The surface covered by our nanobody lay on SmpB, the SsrA-binding protein of Mycoplasma. In the middle, beta strands presented a tyrosine and a leucine. A helix bearing leucine, tryptophan and asparagine bordered one side, and on the other a helix bearing glutamine and lysine ran out into a loop.

This was the target sequence: MAKVIAKNPLARWNFDLLETYQAGLVLEGWEVKSIRQKKVDLRGAYCLFRKQELYVVNMHVDRYMNAEGNEKRDRKLLLKKQELRKLALSQKMRGLTIVPVTLTLSPRGLVKLTIALGRGKSKFDKREKIKERDQLRQNRSYF

And this was the starting nanobody: QVQLVESGGGLVQPGRSLRLSCAASGYTISGNLLAWYRQAPGKQRELVASILNADYTYYADSVKGRFTISRDNGKNTVYLQMNSLKPEDTAVYYCNVGALGYWGQGTQVTVSS

Predicted starting complex, target first:
């Protein structure tokens, strides 16, 4: 069973999440050690294409002891070529953002990132969902 | 076809201000994450600021308190207000919309005595 290392708490609040994919990451040794200690932050992170490869950007990994490195370096994601093509086409044709959702450690010790295609929510959409939820609660308590 | 056109760069003295603009065409920015990046000579492109909405913004530590990202969905434009400029801010600035693979030509900002 995979161990959850970090969740992006703002993903579902700010985006309507659609298709999801699981990706590997190209990591340095000190980054793997910090991730195993859950010293990572996904808030504000997103994915972008650079030269037909997908990268996660603005993902913070705390330095491990005396390691030298950029804590917020862009990190290449590892997906099948077919998945990359589908993501690129979906993003281009549908105008969606690719967002990281969950970082996990597999039972075999591999770091995996769940990413999703997402459409940004407006303040109005969030308000309408809150109103609808509150109205349903109120109707139940009426009786 | 999606086009992003950055403008507003220039040569300025330290302590001065510039306002960058990025006009998008062929693509609506509403509902999408907007970002400004910069790249200095010999360095990797770095995220400077991003905005989804008024409640969801990000700034790099090096620019926090000095730069402000904003958007005008009606004009399909994203802005970067850069105050108290430093020589370290010298770079080509690029905008990015929706994390698509589209980048404009960039706009040069040079901060020098």
């Amino acid at each position: 069973m995979a161990k959850v290392i970090a969740k992006n708490p703002l993903a579902r609040w700010n985006f309507d999440l659609l298709e999801t994919y699981q990706a590997g990451l190209v990591l340095e040794g000190w980054e793997v050690k910090s991730i195993r200690q859950k010293k990572v932050d996904l808030r504000g992170a997103y994915c972008l294409f650079r030269k037909q490869e997908l990268y996660v950007v603005n993902m913070h990994v705390d330095r491990y002891m005396n390691a030298e490195g950029n804590e917020k370096r862009d990190r290449k994601l590892l997906l099948k070529k077919q998945e990359l093509r589908k993501l690129a086409l979906s993003q281009k044709m549908r105008g969606l953002t690719i967002v990281p959702v969950t970082l996990t450690l597999s039972p075999r010790g591999l770091v995996k990132l769940t990413i999703a295609l997402g459409r940004g929510k407006s303040k109005f959409d969030k308000r309408e969902k809150i109103k609808e939820r509150d109205q349903l609660r109120q109707n139940r308590s009426y009786f | 076809q999606v086009q992003l056109v950055e403008s507003g760069g220039g040569l300025v003295q330290p302590g001065r201000s510039l306002r960058l603009s990025c006009a998008a065409s062929g693509y609506t920015i509403s509902g999408n994450l907007l970002a400004w990046y910069r790249q200095a000579p010999g360095k990797q492109r770095e995220l400077v600021a991003s905005i989804l909405n008024a409640d969801y913004t990000y700034y790099a530590d090096s620019v926090k308190g000095r730069f402000t990202i904003s958007r005008d969905n009606g004009k399909n434009t994203v802005y970067l207000q850069m105050n108290s400029l430093k020589p370290e801010d010298t770079a080509v600035y690029y905008c990015n919309v929706g994390a698509l693979g589209y980048w404009g030509q960039g706009t040069q900002v040079t901060v020098s005595s």

Both chains are numbered sequentially, with no antibody numbering scheme. However plausible they seem, all the structures and binding effects here were computed rather than measured.

At the start, the binder's Leu33 and Tyr37 met the central target residues, Tyr46 and Leu48. Its CDR2 loop lay against target Leu10, Asn14 and Phe15, CDR3 reached target Gln91 and Lys92, and CDR1 touched target Gly95 and Gly120. A script chose the substitutions, and each mutant was built on, and compared with, the best design so far, which I'll call the current lead.

## Mutant 1: Asp55Glu

We began in CDR2 with Asp55Glu, and predicted binding was weaker. The binder's Asp55 had no consistent partner on the target, and glutamate kept its charge while adding just one methylene. Even so, the mutant could not be placed on the target with confidence. The contacts did not explain this, and the starting design remained the current lead.

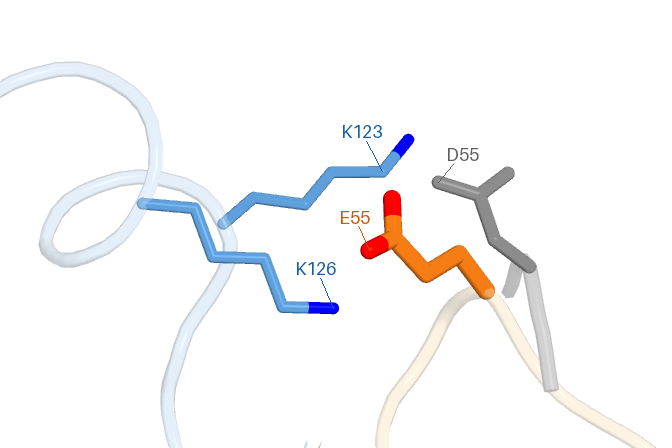
Binder Asp55Glu is overlaid on the earlier design's pose near target Lys123 and Lys126, with the old side chain gray, the new one orange and target residues blue. Here and below, any dashes link polar atoms that lie close in one sampled model; a bond that most other predictions lack is treated as absent in the text.

## Mutant 2: Tyr58Phe/Gly98Asn

Tyr58Phe/Gly98Asn changed CDR2 and CDR3 together, and computed binding went up. The binder's Tyr58 had rested against target Asn58 and hydrogen-bonded to target Lys72. Without its hydroxyl, the ring lay instead against target Leu10, Arg43 and Gly44, where the leucine offered a natural partner for a nonpolar group.

In CDR3, Gly98 had only grazed the target. Asn98 made hydrogen bonds to target Thr97 and the backbone of target Leu96, while its own backbone bonded to target Gln91. Elsewhere, binder Leu47 picked up target Val57, and CDR1 lost its packing against target Gly95 and its backbone bond to target Gly120. Either substitution could have supplied the gain, and both were carried forward.

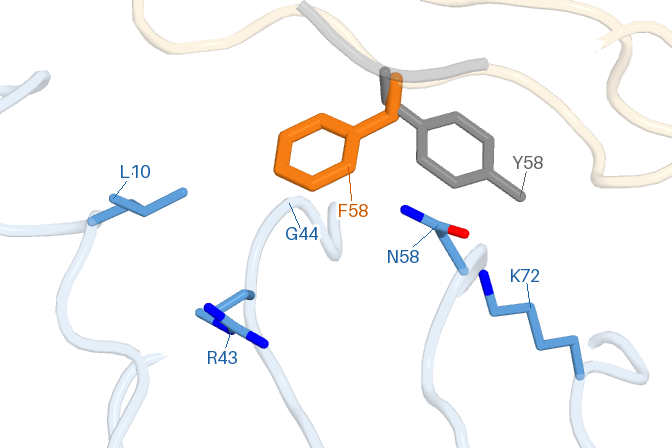
Binder Tyr58Phe is shown with target Leu10, Arg43, Gly44, Asn58 and Lys72.

## Mutant 3: Asn96Ile

With Asn96Ile, at the base of CDR3, predicted binding was essentially unchanged. The asparagine had just brushed target Leu48, whereas isoleucine settled against it, a sensible hydrophobic pairing. Binder Ala99 also gained target Gly95. But it lost target Tyr46, and binder Asn98 lost its hydrogen bonds to target Leu96 and Thr97. The gains and losses may have cancelled, and the current lead kept Asn96.

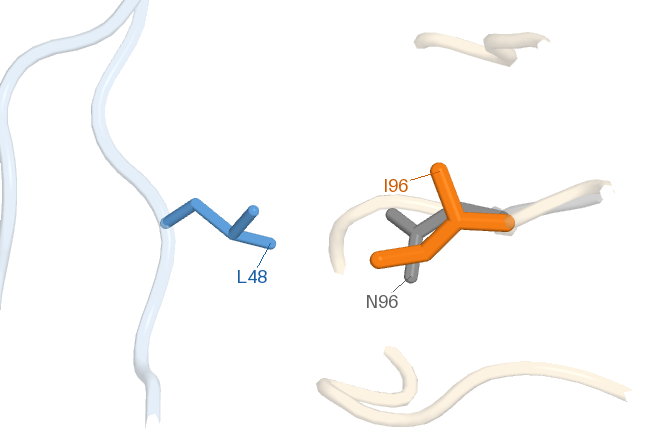
Binder Asn96Ile is shown beside target Leu48.

## Mutant 4: Asn53Asp/Leu100Tyr

Next came Asn53Asp/Leu100Tyr, which ranked far lower. In the current lead, Asn53 in CDR2 hydrogen-bonded to target Asn14, and Leu100 in CDR3 leaned on target Gln91. The mutant had no reliable binding pose. Aspartate may have failed to replace the amide as a hydrogen-bond donor, or tyrosine may have been too bulky beside the target helix. We could not separate those possibilities, and neither substitution was kept.

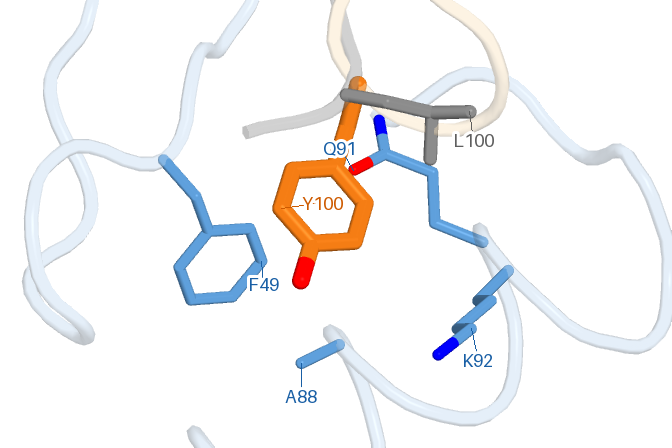
Binder Leu100Tyr is shown with target Phe49, Ala88, Gln91 and Lys92.

## Mutant 5: Gly31Asn

In CDR1, Gly31Asn improved predicted binding. The glycine had made only glancing contact with target Gly120 and Ser122, and asparagine added an equally light touch on target Lys121. A small polar side chain seems reasonable next to this polar loop, but such faint contacts did not really account for the gain. Asn31 became part of the current lead.

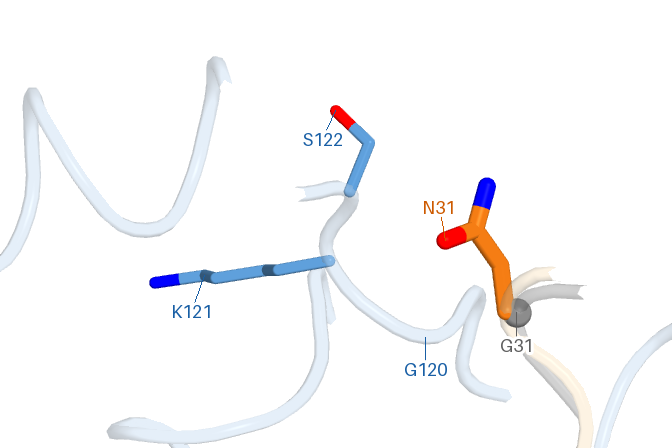
Binder Gly31Asn is shown with target Gly120, Lys121 and Ser122.

## Mutant 6: Tyr56Trp

Back in CDR2, Tyr56Trp was computed to be favorable. Tyrosine had sat among target Leu10, Asn14, Phe15 and Gly44, with a hydrogen bond to the backbone of target Ala45. Tryptophan gave up that bond and the Asn14 contact, kept the others, and pressed against target Ala45 and Tyr46. Its larger ring thus reached from the helix to the central strand, and that mostly nonpolar coverage was probably worth more than the hydrogen bond. Trp56 was retained.

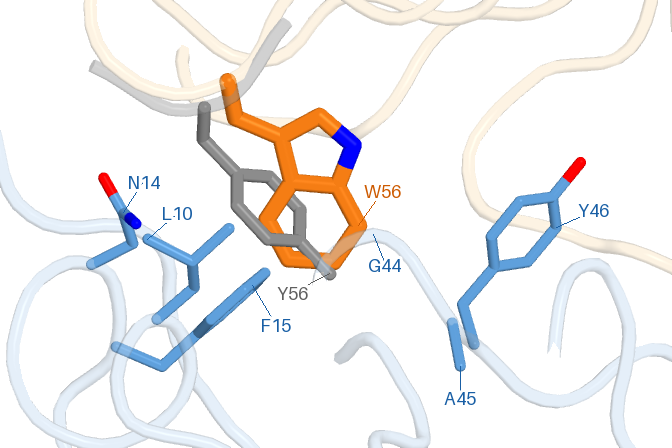
Binder Tyr56Trp is shown among target Leu10, Asn14, Phe15, Gly44, Ala45 and Tyr46.

## Mutant 7: Leu100Gly

Leu100Gly removed a CDR3 side chain, and predicted binding became much stronger. Where leucine had simply rested on target Gln91, glycine formed backbone-to-backbone hydrogen bonds with target Gln91 and Leu96. Its neighbors gained as well: binder Ala99 packed against target Leu96, and binder Asn98 exchanged its bond to target Thr97 for one to the backbone of target Cys47. In the framework, the backbone of Arg45 bonded to target Arg50.

Why would removing atoms help? Glycine's small size and flexibility probably let the loop come close enough to pair its main chain with the target's. That apparently outweighed the loss of a hydrogen bond to target Trp13 and a salt bridge to target Lys126, which binder Asp55 had by then acquired. This mutant became the current lead.

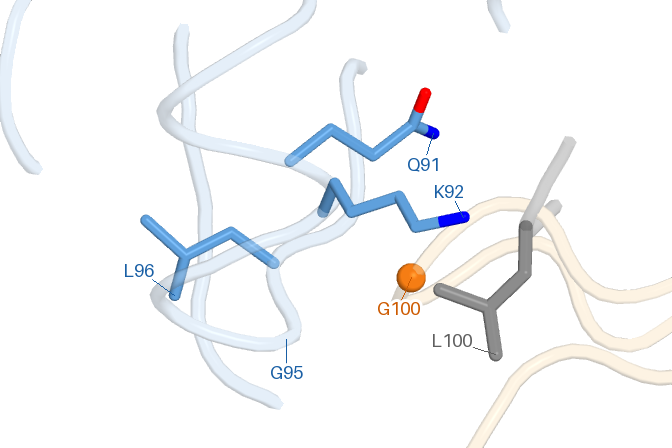
Binder Leu100Gly is shown with target Gln91, Lys92, Gly95 and Leu96, the old binder overlaid on the new pose.

## Mutant 8: Ser30Arg/Asp55Arg

Ser30Arg/Asp55Arg put arginines into CDR1 and CDR2, and the mutant ranked higher. Binder position 30 made no lasting contact before or after. Binder Asp55 had been only skimming target Leu10 and Trp13, whereas Arg55 lay against Trp13, a reasonable place for a long side chain with a flat, cationic tip. Binder Leu47 meanwhile lost target Val57. The new packing or the removal of a negative charge may have helped, though neither substitution was tested alone. Both went forward.

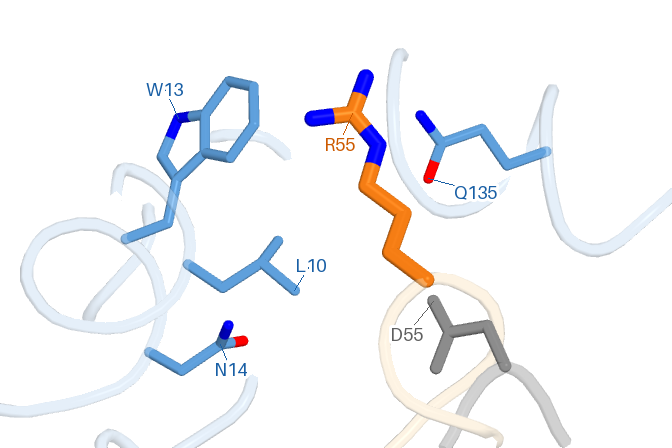
Binder Asp55Arg is shown with target Leu10, Trp13, Asn14 and Gln135.

## Mutant 9: Ile51Pro

Computed binding went down sharply with Ile51Pro, at the start of CDR2. The isoleucine had no regular contact with the target, yet the mutant yielded no trustworthy complex. The cause was presumably indirect: proline lacks a backbone amide hydrogen and restricts the chain, so it could have distorted the strand supporting CDR2. Ile51 stayed.

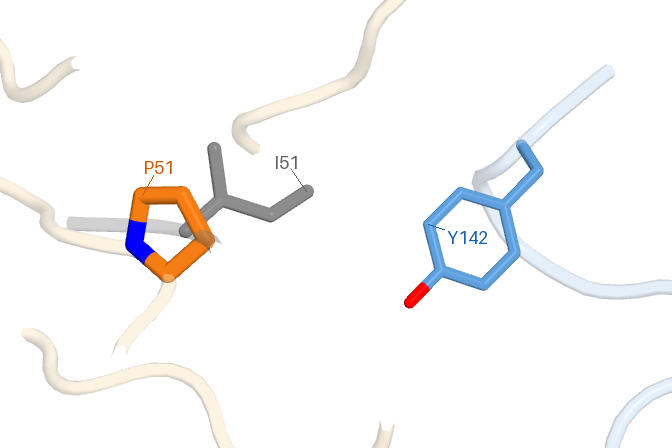
Binder Ile51Pro is overlaid on the earlier design's pose, with target Tyr142 drawn.

## Mutant 10: Thr28Ser/Trp56Tyr

For Thr28Ser/Trp56Tyr, predicted binding was reduced. Neither threonine nor serine at CDR1 position 28 engaged the target consistently. In CDR2, tyrosine recovered target Asn14 and the hydrogen bond to the backbone of target Ala45, but lost tryptophan's packing against Ala45 and Tyr46. Farther away, binder Ala99 gained target Gly95, binder Asn31 lost target Lys121, and binder Gly100 lost its backbone bond to target Leu96. The smaller ring was the likelier cause, though this pair alone could not establish it. The current lead stood.

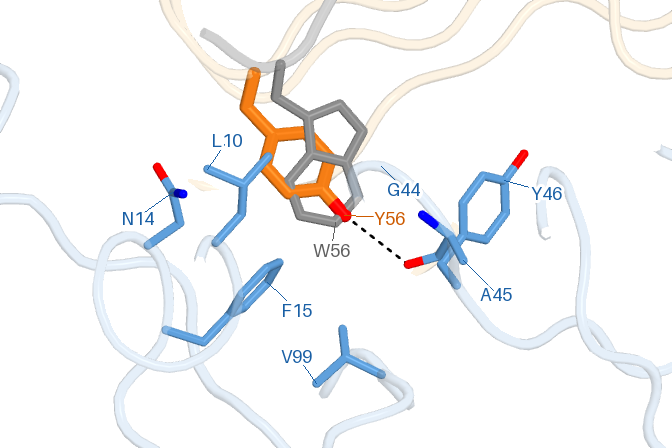
Binder Trp56Tyr is shown with target Leu10, Asn14, Phe15, Gly44, Ala45, Tyr46 and Val99.

## Mutant 11: Trp56Ile/Asn98Gln

Trp56Ile/Asn98Gln was computed to be highly unfavorable. Binder Trp56 had covered the patch from target Leu10 to Tyr46. Binder Asn98 had also touched Tyr46, while bonding to the backbone of target Cys47 and, through its own backbone, to target Gln91. With both replaced, the binder's placement became uncertain. Isoleucine may have been too small for the patch, and glutamine may have carried its amide beyond the backbone partner. The pair was discarded.

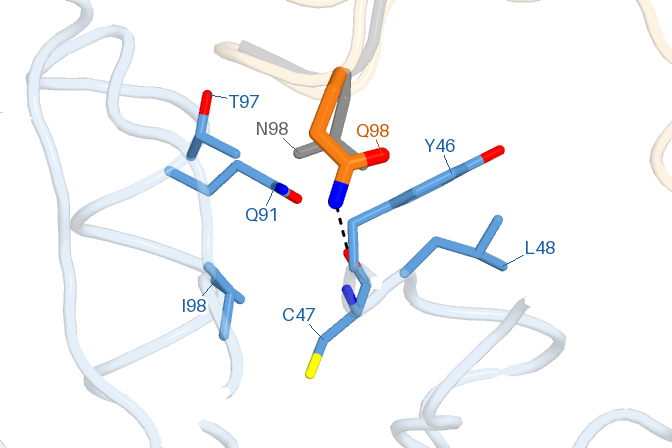
Binder Asn98Gln is shown with target Tyr46, Cys47, Leu48, Gln91, Thr97 and Ile98.

## Mutant 12: Trp56Tyr

On its own, Trp56Tyr gave weaker predicted binding. Again tyrosine touched target Asn14 and bonded to the backbone of target Ala45, and again the packing against Ala45 and Tyr46 disappeared. Binder Leu47 regained target Val57, which evidently did not compensate. With the substitution isolated in both directions, we could reasonably infer that this patch preferred the broader ring. The current lead kept Trp56.

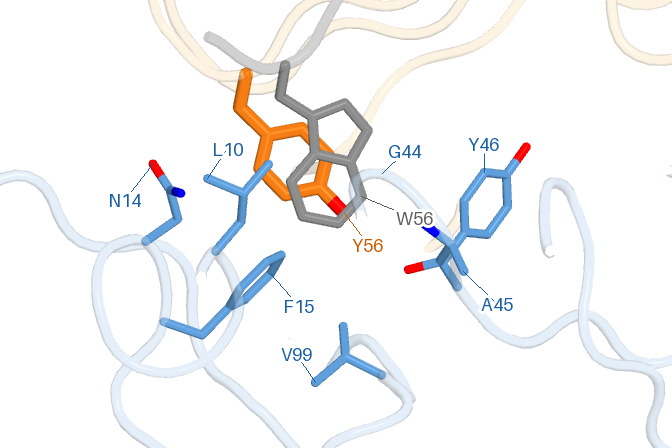
Binder Trp56Tyr is shown amid target Leu10, Asn14, Phe15, Gly44, Ala45, Tyr46 and Val99.

## Mutant 13: Leu52Asn

Leu52Asn, also in CDR2, greatly reduced predicted binding. Leucine had nestled against target Asn14 and Phe15, and with asparagine no dependable pose emerged. The two side chains are similar in size, so polarity was the likely problem: an amide is costly to remove from water and a poor substitute for hydrocarbon beside a phenyl ring. Leu52 remained.

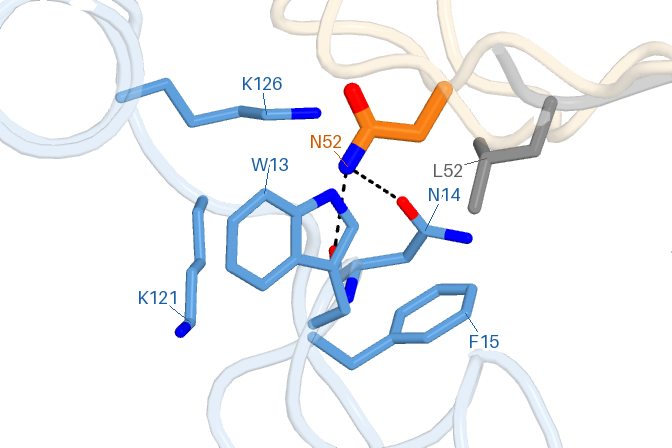
Binder Leu52Asn is shown with target Trp13, Asn14, Phe15, Lys121 and Lys126.

## Mutant 14: Phe58Tyr/Gly100Asp

The Phe58Tyr/Gly100Asp mutant ranked far lower than the current lead. Binder Phe58 had lain against target Leu10, Arg43 and Gly44, and binder Gly100 had paired with the backbone of target Gln91 and Leu96. The mutant gave no convincing arrangement to inspect. Aspartate could have crowded that close approach and put a negative charge near backbone carbonyls, while the restored hydroxyl could have displaced the CDR2 ring. Their shares were unknown, and neither was adopted.

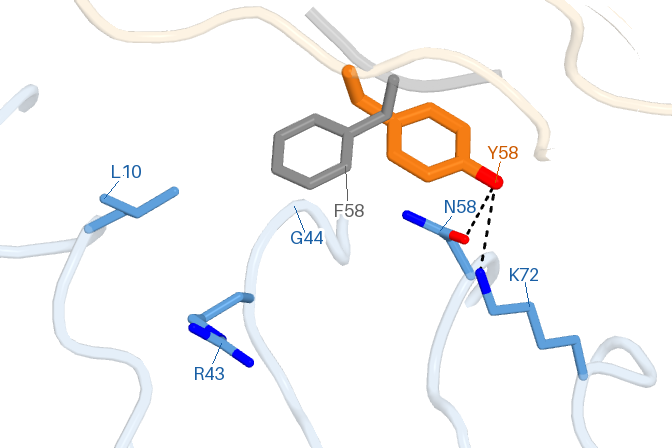
Binder Phe58Tyr is shown with target Leu10, Arg43, Gly44, Asn58 and Lys72.

## Mutant 15: Asn31Asp/Arg55Ala

Asn31Asp/Arg55Ala left predicted binding about the same. In CDR1, Asn31 by now rested against target Lys121 and Ser122, and aspartate kept only Ser122. In CDR2, alanine gave up arginine's contact with target Trp13 and scarcely reached target Leu10. Unless the substitutions offset each other, the lost contacts mattered little, which cautions us against crediting the earlier arginine gain to packing against Trp13. The current lead was not replaced.

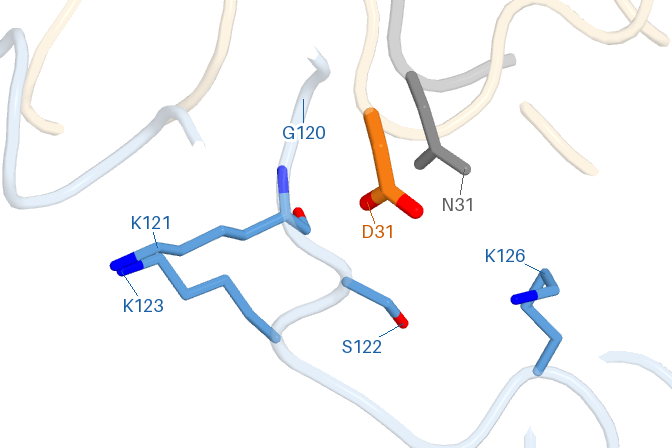
Binder Asn31Asp is shown with target Gly120, Lys121, Ser122, Lys123 and Lys126.

## The resulting design

The best design overall was mutant 8, which carried Ser30Arg/Gly31Asn/Asp55Arg/Tyr56Trp/Tyr58Phe/Gly98Asn/Leu100Gly. Its predicted binding was far stronger than that of the starting nanobody, and its interface was modelled with confidence.

This was its sequence: QVQLVESGGGLVQPGRSLRLSCAASGYTIRNNLLAWYRQAPGKQRELVASILNARWTFYADSVKGRFTISRDNGKNTVYLQMNSLKPEDTAVYYCNVNAGGYWGQGTQVTVSS

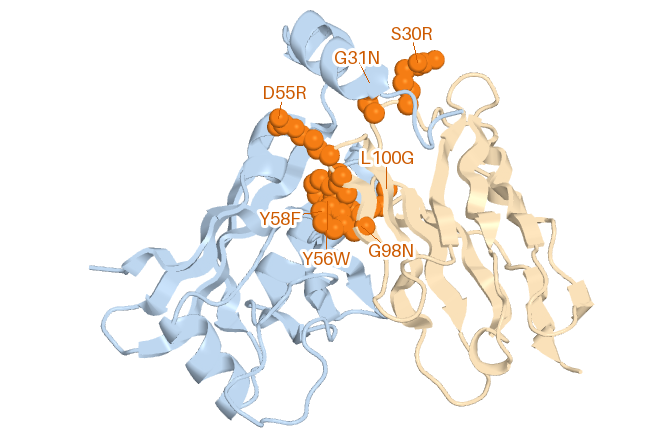
The whole final complex is shown with the target pale blue, the binder pale orange and the side chains that differ from the start as orange spheres.

So what does this target want from a binder? In CDR2, the predictions favored nonpolar coverage: leucine at 52 against target Phe15, tryptophan at 56 spanning target Leu10 to Tyr46, and phenylalanine at 58 beside target Leu10. In CDR3, they favored a close approach to the target's backbone, with glycine at 100 and a short amide, asparagine, at 98. The evidence for binder positions 58 and 98 came only from paired substitutions. Between these loops, binder Leu33 and Tyr37 met target Tyr46 and Leu48 in both the starting and final designs, although neither was varied.

At the rim, the predictions favored asparagine over glycine at binder position 31, but tolerated aspartate there together with alanine at 55. They argued against proline at 51, a polar amide at 52, glutamate at 55 and a smaller side chain at 56. They also disfavored the pairs containing aspartate at 53, glutamine at 98, or tyrosine or aspartate at 100. In short, the predictions favored a broad hydrophobic face on CDR2 and a CDR3 slim enough to meet the target backbone to backbone.